User: Small nonpolar side chains on helices, bordered by loops, a strand and scattered charges, offer an antibody little obvious purchase. How does an Fv hold such a site on the LPD29 domain-containing protein from Cellulosimicrobium?

Target: MGAADQIVKVPAVEAARRLRAALRVAFPGQKFSVRTRRSTYGHGLSVRWAGGPTQTAVGAVASAFEGRRSDAMTDCSRPVTVTYAGARVRYLVTDIDVYRVDDEQGE

Starting Fv: VH: QVQLQESGPGLVKPSETLSLTCAVSGYSISGGYFWGWIRQPPGKGLEWIGSILSIELTNYNPSLKSRVTISVDTSKNQFSLKLSSVTAADTAVYYCAGISGYLGAIDNWGQGTLVTVSS VL: QSVLTQPPSVSAAPGQKVTISCSGSSSNIGRYAVSWYQQLPGTAPKLLIYDNNKRPSGIPDRFSGSKSGTSATLGITGLQTGDEADYYCGTGGFFTPWVFGGGTKLEIK

Here is the predicted structure of the unmutated complex.
């Protein structure tokens, strides 16, 4: 039908760039480290930051860039399709790990 | 503080497109918020329509998504709603809203604008 | 019809306490934080409680929230006639659309 019917596959490097941009908009003034990492079955993303927003708040933004979703009942994951800029997208990302680093030293 | 102001026609004919704009003042549309639309039919409850992050990341109500477009105009500090093929069931008060990433909640609401779908 | 279930109405006298329940499922309340909104007659909703039990600045501590499993509760003590309003629970995530309860009308005698 139109462009909205197609699924665009997006590599992990571009997924990281989009996530970094989204975090900058959602949490102005907060510094984040967004990195790709190699995993057994592809690439994941890692988000680290100190102070500021909670892991739940950052996770809510990061969930827009999921490439797979785990099912705890079956211990399996499956690819997911999301929307970005009006397009249906599948991020080639095995997982997104979000972790707020405790306060400096002695945290 | 963030201030939100809806604008657009209060009357729309059946089968046409409902089009609303929300002006954001006191805050950059590119900072800190997911921008959304919520509607409330007269005498009824709240219904989520959808939201957009300023980079055009959207999250639409599945029951409406085939008819809904939300977009952002950063140069005007505005975001918009288009709802196509309207019927009388789309008559409602329409609110624009700011969803805070930090709070995980809708902490800014426009005043609301009644849109009536009628011949 | 609403995804989250609230009683349609509650009533109490000034000075008393009420609670308003909000019942959902593991896919919404069980997974995401709950927020509560007050809608005074003829006005837009206002954020009352976020993150299950936190109050934004300006909301008095006689308003409280809690969450247990797939249910949430709004508590209002020291009821005043100005509290007469509709109250909505809501929850959502970025990849999950927001859902609301059907609303509870609080009547004060």
């Amino acid at each position: 039908m139109g462009a909205a019917d197609q699924i665009v596959k997006v590599p992990a490097v571009e997924a990281a760039r989009r996530l970094r941009a989204a975090l900058r908009v959602a949490f102005p003034g907060q510094k984040f480290s967004v990195r790709t990492r190699r995993s057994t079955y592809g690439h994941g993303l890692s988000v680290r930051w100190a102070g500021g927003p909670t892991q739940t708040a950052v996770g809510a933004v990061a969930s827009a860039f999921e490439g797979r979703r785990s099912d705890a009942m079956t211990d399996c994951s499956r690819p997911v399709t999301v929307t970005y800029a009006g397009a249906r997208v599948r991020y080639l990302v095995t997982d997104i790990d979000v972790y707020r680093v405790d306060d400096e030293q002695g945290e | 503080q963030v201030q939100l102001q809806e604008s657009g026609p209060g009357l729309v004919k059946p089968s046409e497109t409902l089009s609303l704009t929300c002006a954001v003042s006191g805050y950059s549309i590119s900072g800190g918020y997911f921008w959304g639309w919520i509607r409330q039919p007269p005498g009824k409850g709240l219904e989520w329509i959808g939201s957009i992050l300023s980079i055009e990341l959207t999250n639409y109500n599945p029951s409406l998504k085939s008819r809904v477009t939300i977009s952002v105009d950063t140069s005007k500090n505005q975001f918009s709603l288009k709802l196509s093929s309207v019927t009388a069931a789309d008559t409602a008060v329409y609110y624009c809203a700011g969803i805070s990433g930090y709070l995980g909640a809708i902490d800014n609401w426009g005043q609301g604008t009644l849109v009536t779908v009628s011949s | 019809q609403s995804v989250l279930t609230q009683p349609p109405s509650v009533s109490a006298a000034p000075g008393q306490k009420v609670t308003i329940s909000c019942s959902g499922s593991s896919s919404n309340i069980g997974r995401y934080a709950v927020s509560w909104y007050q809608q005074l007659p003829g006005t837009a909703p206002k954020l009352l409680i976020y993150d299950n039990n936190k109050r934004p600045s300006g909301i008095p501590d006689r308003f409280s929230g809690s969450k247990s499993g797939t249910s949430a509760t709004l508590g209002i003590t020291g009821l005043q006639t100005g509290d007469e309003a509709d109250y909505y629970c809501g929850t959502g995530g970025f990849f999950t659309p927001w859902v609301f309860g059907g609303g509870t009308k609080l009547e004060i005698k």

Expert: It has to fit closely while giving buried polar groups a partner. Every structure here is computed, and each verdict on binding derives from those models, not from measurement. Numbering is sequential along each chain, and each round is compared with the parent sequence, the best design so far.

User: What outcome would you anticipate for VH Tyr102Leu?

Expert: A predicted decline. In CDR-H3, the tyrosine lies against target Phe27 and Pro53. With leucine, the complex cannot be modelled reliably, suggesting that these ring-shaped partners prefer a broad aromatic face.

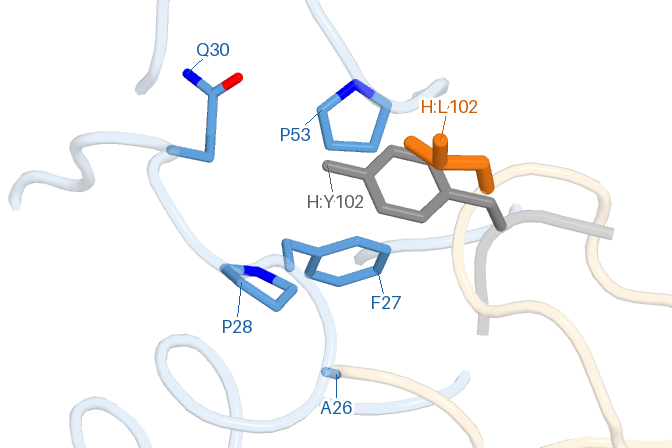
VH Tyr102Leu near target Phe27, Pro28 and Pro53, with the old side chain gray, the new one orange and target residues blue. Throughout, dashed lines are the polar contacts of just the one model drawn; the text counts only contacts that most of the models share.

User: How would you characterise VH Gly32Thr?

Expert: Unfavourable: predicted binding suffers. This CDR-H1 glycine grazes target Val25, Ala26 and Pro28, and the threonine variant has no dependable placement. A branched side chain may crowd that close approach.

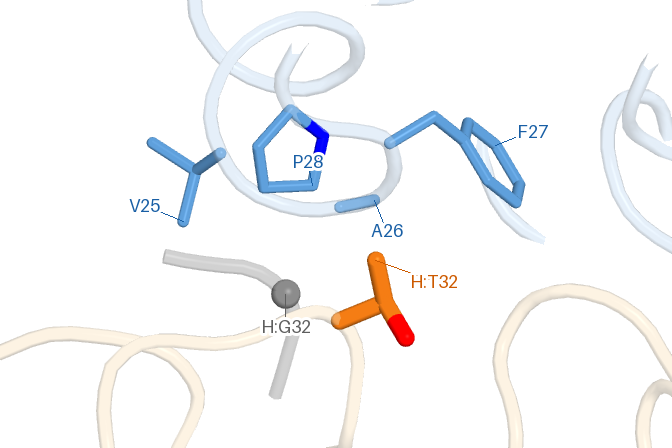
VH Gly32Thr beside target Val25, Ala26, Phe27 and Pro28.

User: Does binding survive VH Ser30Leu intact?

Expert: No, it is predicted to weaken, and the binding arrangement becomes uncertain. This CDR-H1 serine has no consistent target contact, so the contacts leave the decline unexplained.

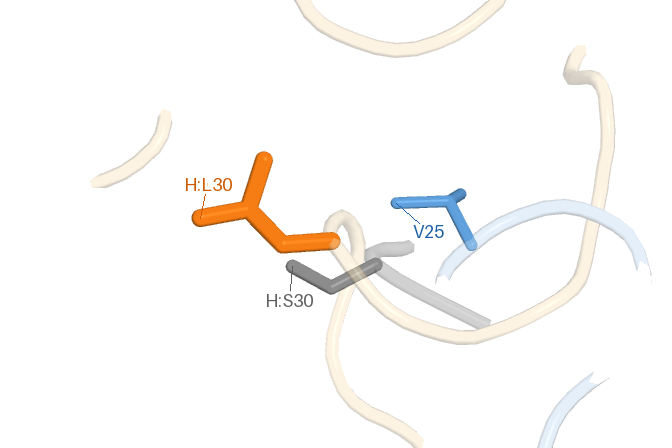
VH Ser30Leu with target Val25.

User: Would VL Pro97Asp strengthen the grip?

Expert: Yes, greatly, in the prediction. The CDR-L3 proline has no lasting contact, whereas aspartate forms a salt bridge with target Arg69, and VL Thr96 now meets target Ser63. Arg69 also lies near the like-charged VL Arg31, so a negative charge plausibly suits this spot especially well. This becomes the parent sequence.

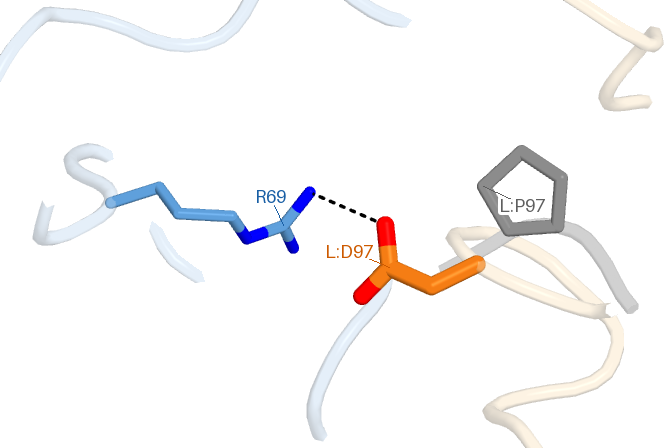
VL Pro97Asp and target Arg69, with the old binder superimposed on the new pose.

User: What would you expect from VL Arg31His?

Expert: A decline in modelled binding. Despite its proximity to target Arg69, this CDR-L1 arginine forms a salt bridge with target Glu66. Histidine, shorter and mostly neutral, only brushes Glu66, and the contact between VL Thr96 and target Ser63 disappears. The bridge seems worth more than the repulsion costs.

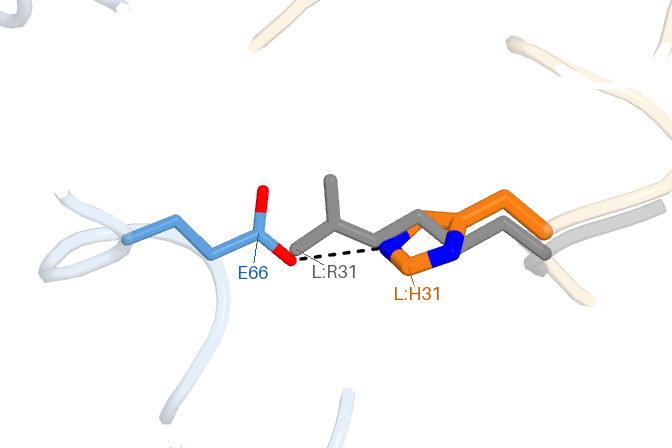
VL Arg31His and target Glu66, with the old binder superimposed on the new pose.

User: What is the effect of VL Gly93Leu?

Expert: Strongly unfavourable for predicted binding. The CDR-L3 glycine skims target Ala60 and Ser63. Leucine presses against Ala60, but VL Arg31 loses its bridge to target Glu66, and VL Thr96 leaves Ser63. The added bulk probably pushes neighbouring residues off the helix.

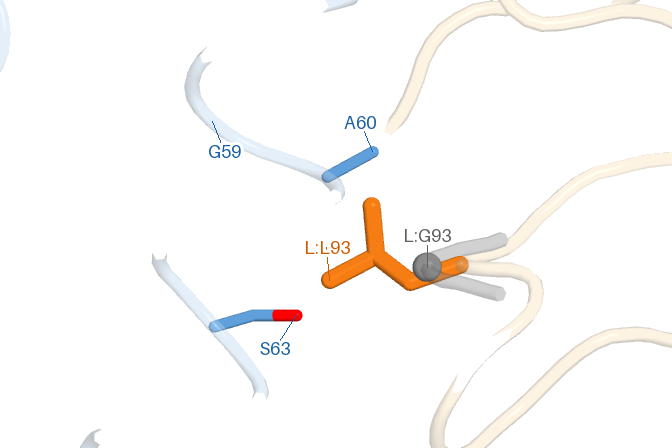
VL Gly93Leu beside target Gly59, Ala60 and Ser63.

User: Does binding come through VH Gly32Arg intact?

Expert: No, it is predicted to weaken sharply, with no trustworthy model of the complex. Threonine and arginine differ widely yet both do worse than glycine, so the likely issue is space near target Val25, Ala26 and Pro28, or a backbone shape that favours glycine.

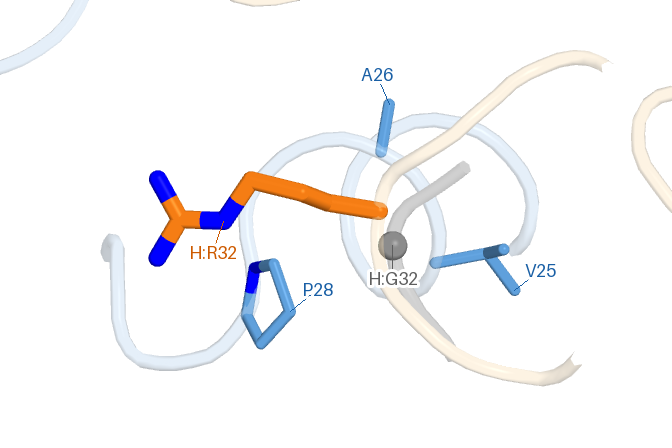
VH Gly32Arg beside target Val25, Ala26 and Pro28.

User: Would VH Asn59Asp tighten the hold?

Expert: Yes, predicted binding strengthens. The asparagine in CDR-H2 has no regular partner, while aspartate rests against target Val82. VH Ile55 gains contact with target Ala21 and Ala22, and VH Thr58 forms a backbone hydrogen bond with target Thr83. VH Glu56 leaves target Tyr84, and VL Thr96 leaves target Ser63. No salt bridge appears, so the benefit may come from the loop settling differently. The parent sequence takes on this substitution.

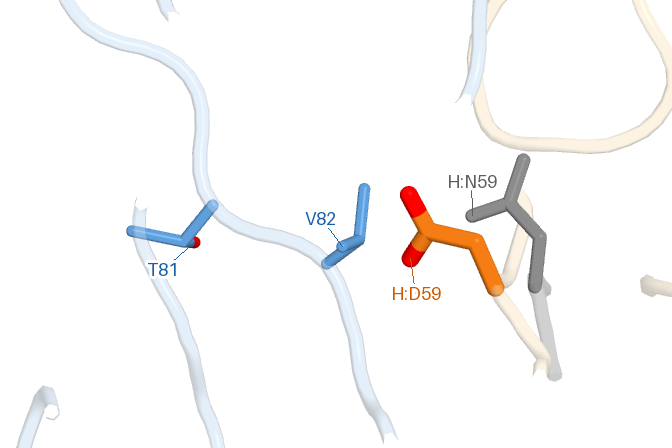
VH Asn59Asp beside target Thr81 and Val82.

User: What do you anticipate for VH Ser54Ala?

Expert: A drop in predicted binding. This CDR-H2 serine lightly touches target Val25; alanine keeps no steady contact, and VH Thr58 no longer nestles against target Thr83. Those small changes hardly explain it, though the hydroxyl might help shape the loop.

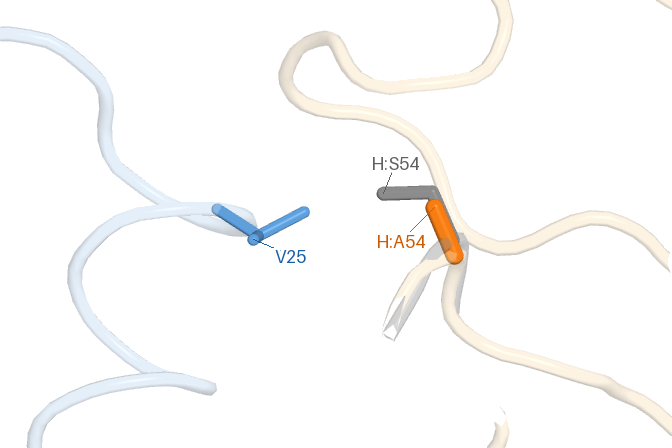
VH Ser54Ala near target Val25.

User: How would you describe the reversion VL Asp97Pro?

Expert: Very unfavourable: computed binding suffers heavily. Proline cannot keep the salt bridge to target Arg69, and the bridge from VL Arg31 to target Glu66 goes too. Even VH Ile55 and Thr58 lose side-chain contact with target Ala21 and Thr83, respectively. The aspartate appears to steady the whole Fv.

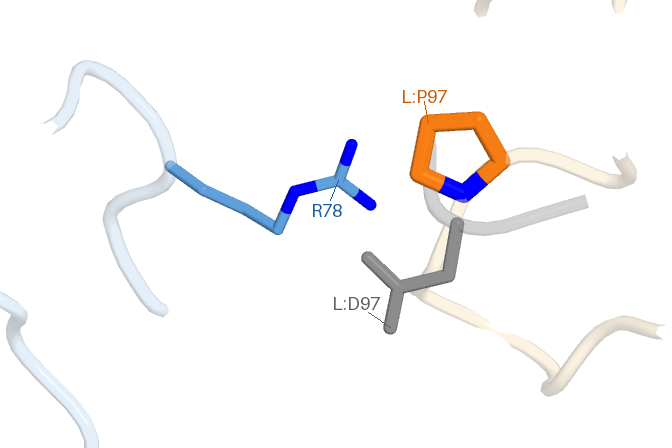
VL Asp97Pro with target Arg78, the old binder superimposed on the new pose.

User: Does binding survive VH Thr58Ala?

Expert: Yes, and it is predicted to improve. Alanine gives up the threonine's snug contact with target Thr83 but keeps the backbone hydrogen bond to it, while VL Phe94 gains a backbone hydrogen bond with target Ala60. The main chain seems to be what counts at this CDR-H2 position, and a smaller side chain may let the Fv seat better. This is the new parent sequence.

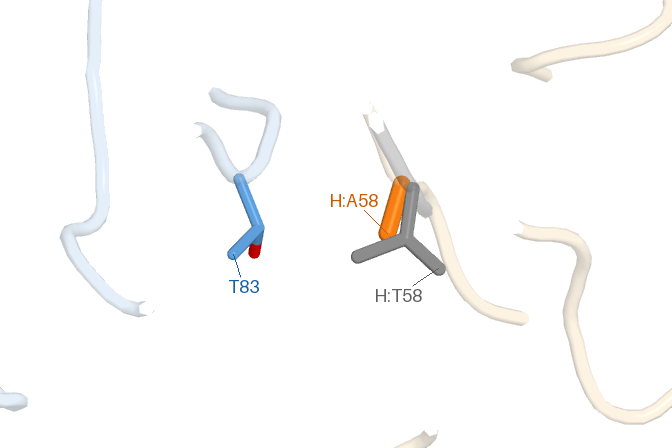
VH Thr58Ala beside target Thr83.

User: Would VH Phe34Glu strengthen the grip?

Expert: No, the predicted grip is far weaker, and the Fv finds no convincing position. The CDR-H1 phenylalanine covers target Ala26 and Val61, spanning two helices. Glutamate would probably bury an unpaired charge on that nonpolar patch.

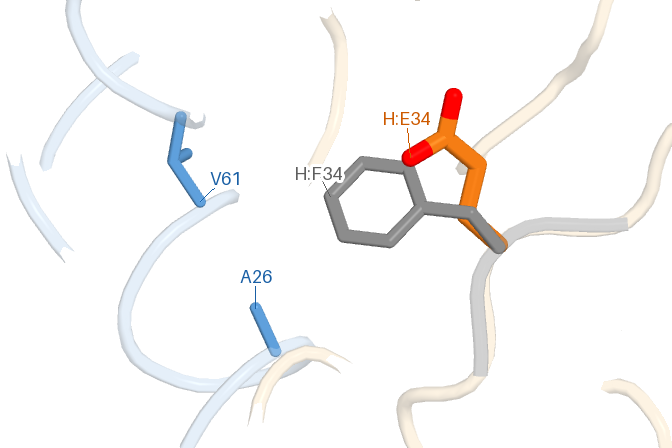
VH Phe34Glu near target Ala26 and Val61, with the variant superimposed on the earlier design's pose.

User: What should follow from VL Ser26Val?

Expert: Essentially no change in predicted binding. The CDR-L1 serine just reaches target Ala72, and valine makes no persistent contact. The position looks peripheral, and the parent sequence keeps serine.

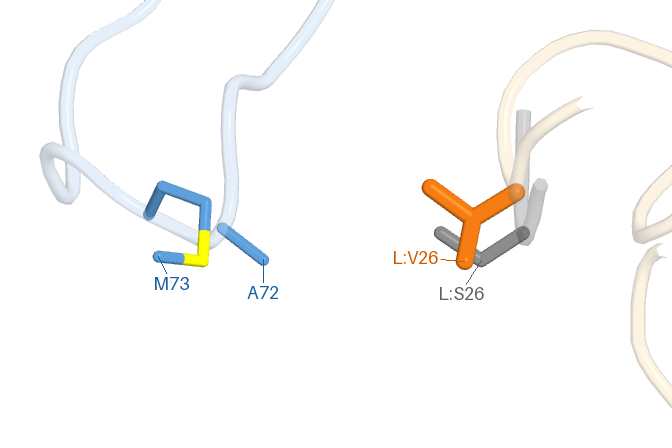
VL Ser26Val near target Ala72 and Met73.

User: How would you characterise VH Glu56Leu?

Expert: Markedly unfavourable in the models. The CDR-H2 glutamate lies against target Ala85, sharing a backbone hydrogen bond with it. Leucine contacts target Ala21 instead, while VH Ile55 loses Ala21 and Ala22, and VH Tyr102 loses its hydrogen bond to the backbone of target Pro28. Leucine may seek out the nonpolar helix and pull the loop out of register.

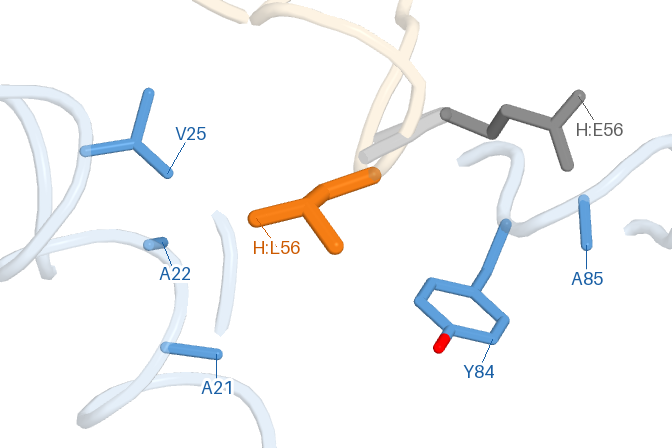
VH Glu56Leu among target Ala21, Ala22, Val25, Tyr84 and Ala85.

User: Is binding intact after VH Gly101Ala?

Expert: Yes, predicted binding stays about level. The CDR-H3 glycine only grazes target Ala26, Phe27 and Ala57, whereas alanine fits against Ala26 and Phe27. However, VH Tyr102 and VL Phe94 lose their hydrogen bonds to the backbone of target Pro28 and Ala60, respectively. Gain and loss apparently cancel, and the parent sequence stands.

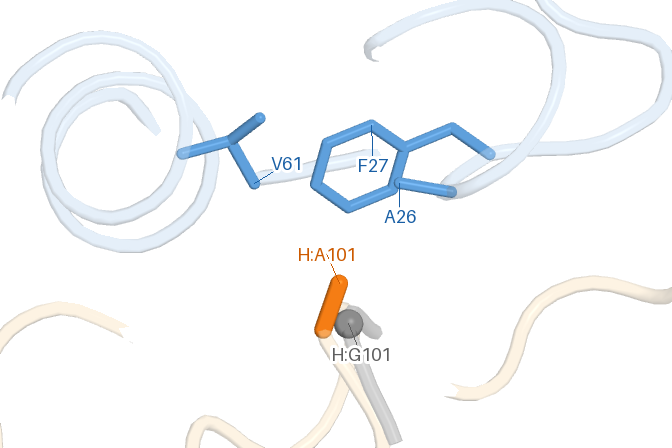
VH Gly101Ala beside target Ala26, Phe27 and Val61.

User: Which design comes out best overall?

Expert: The one carrying VH Thr58Ala/Asn59Asp and VL Pro97Asp. It is predicted to bind far better than the starting Fv, with a confidently modelled interface.

Final Fv: VH: QVQLQESGPGLVKPSETLSLTCAVSGYSISGGYFWGWIRQPPGKGLEWIGSILSIELADYNPSLKSRVTISVDTSKNQFSLKLSSVTAADTAVYYCAGISGYLGAIDNWGQGTLVTVSS VL: QSVLTQPPSVSAAPGQKVTISCSGSSSNIGRYAVSWYQQLPGTAPKLLIYDNNKRPSGIPDRFSGSKSGTSATLGITGLQTGDEADYYCGTGGFFTDWVFGGGTKLEIK

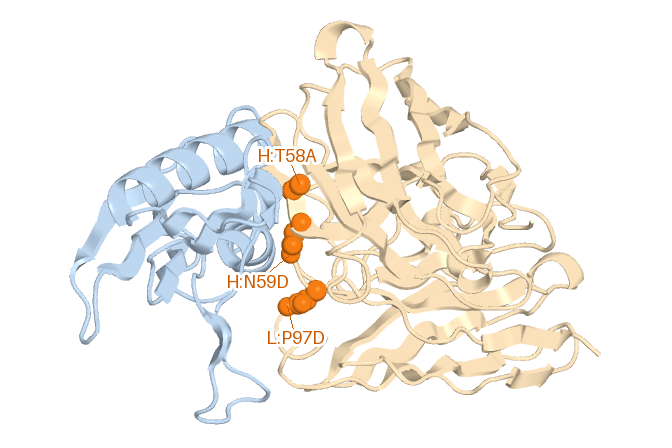
The final complex, with the target pale blue, the binder pale orange and side chains that differ from the start as orange spheres.

User: So what does this target want from a binder?

Expert: The predictions favour aromatic cover for its nonpolar surface: VH Phe34 over target Ala26 and Val61, and VH Tyr102 against target Phe27 and Pro53. VH Leu53, Ile55 and Leu57, and VL Tyr32, Phe94 and Phe95, also line the helices, though no round tests them.

They favour complementary charges, with VL Asp97 facing target Arg69 and VL Arg31 facing target Glu66. Along the target's strand, they favour backbone hydrogen bonds from VH Glu56 to Ala85 and from a small VH Ala58 to Thr83, with VH Asp59 against Val82.

They argue against bulk at VH Gly32 and VL Gly93, a negative charge at VH Phe34, leucine at VH Ser30, Glu56 or Tyr102, and removing the hydroxyl of VH Ser54. An added nonpolar contact is not enough on this target if it displaces the salt bridges and backbone pairing around it.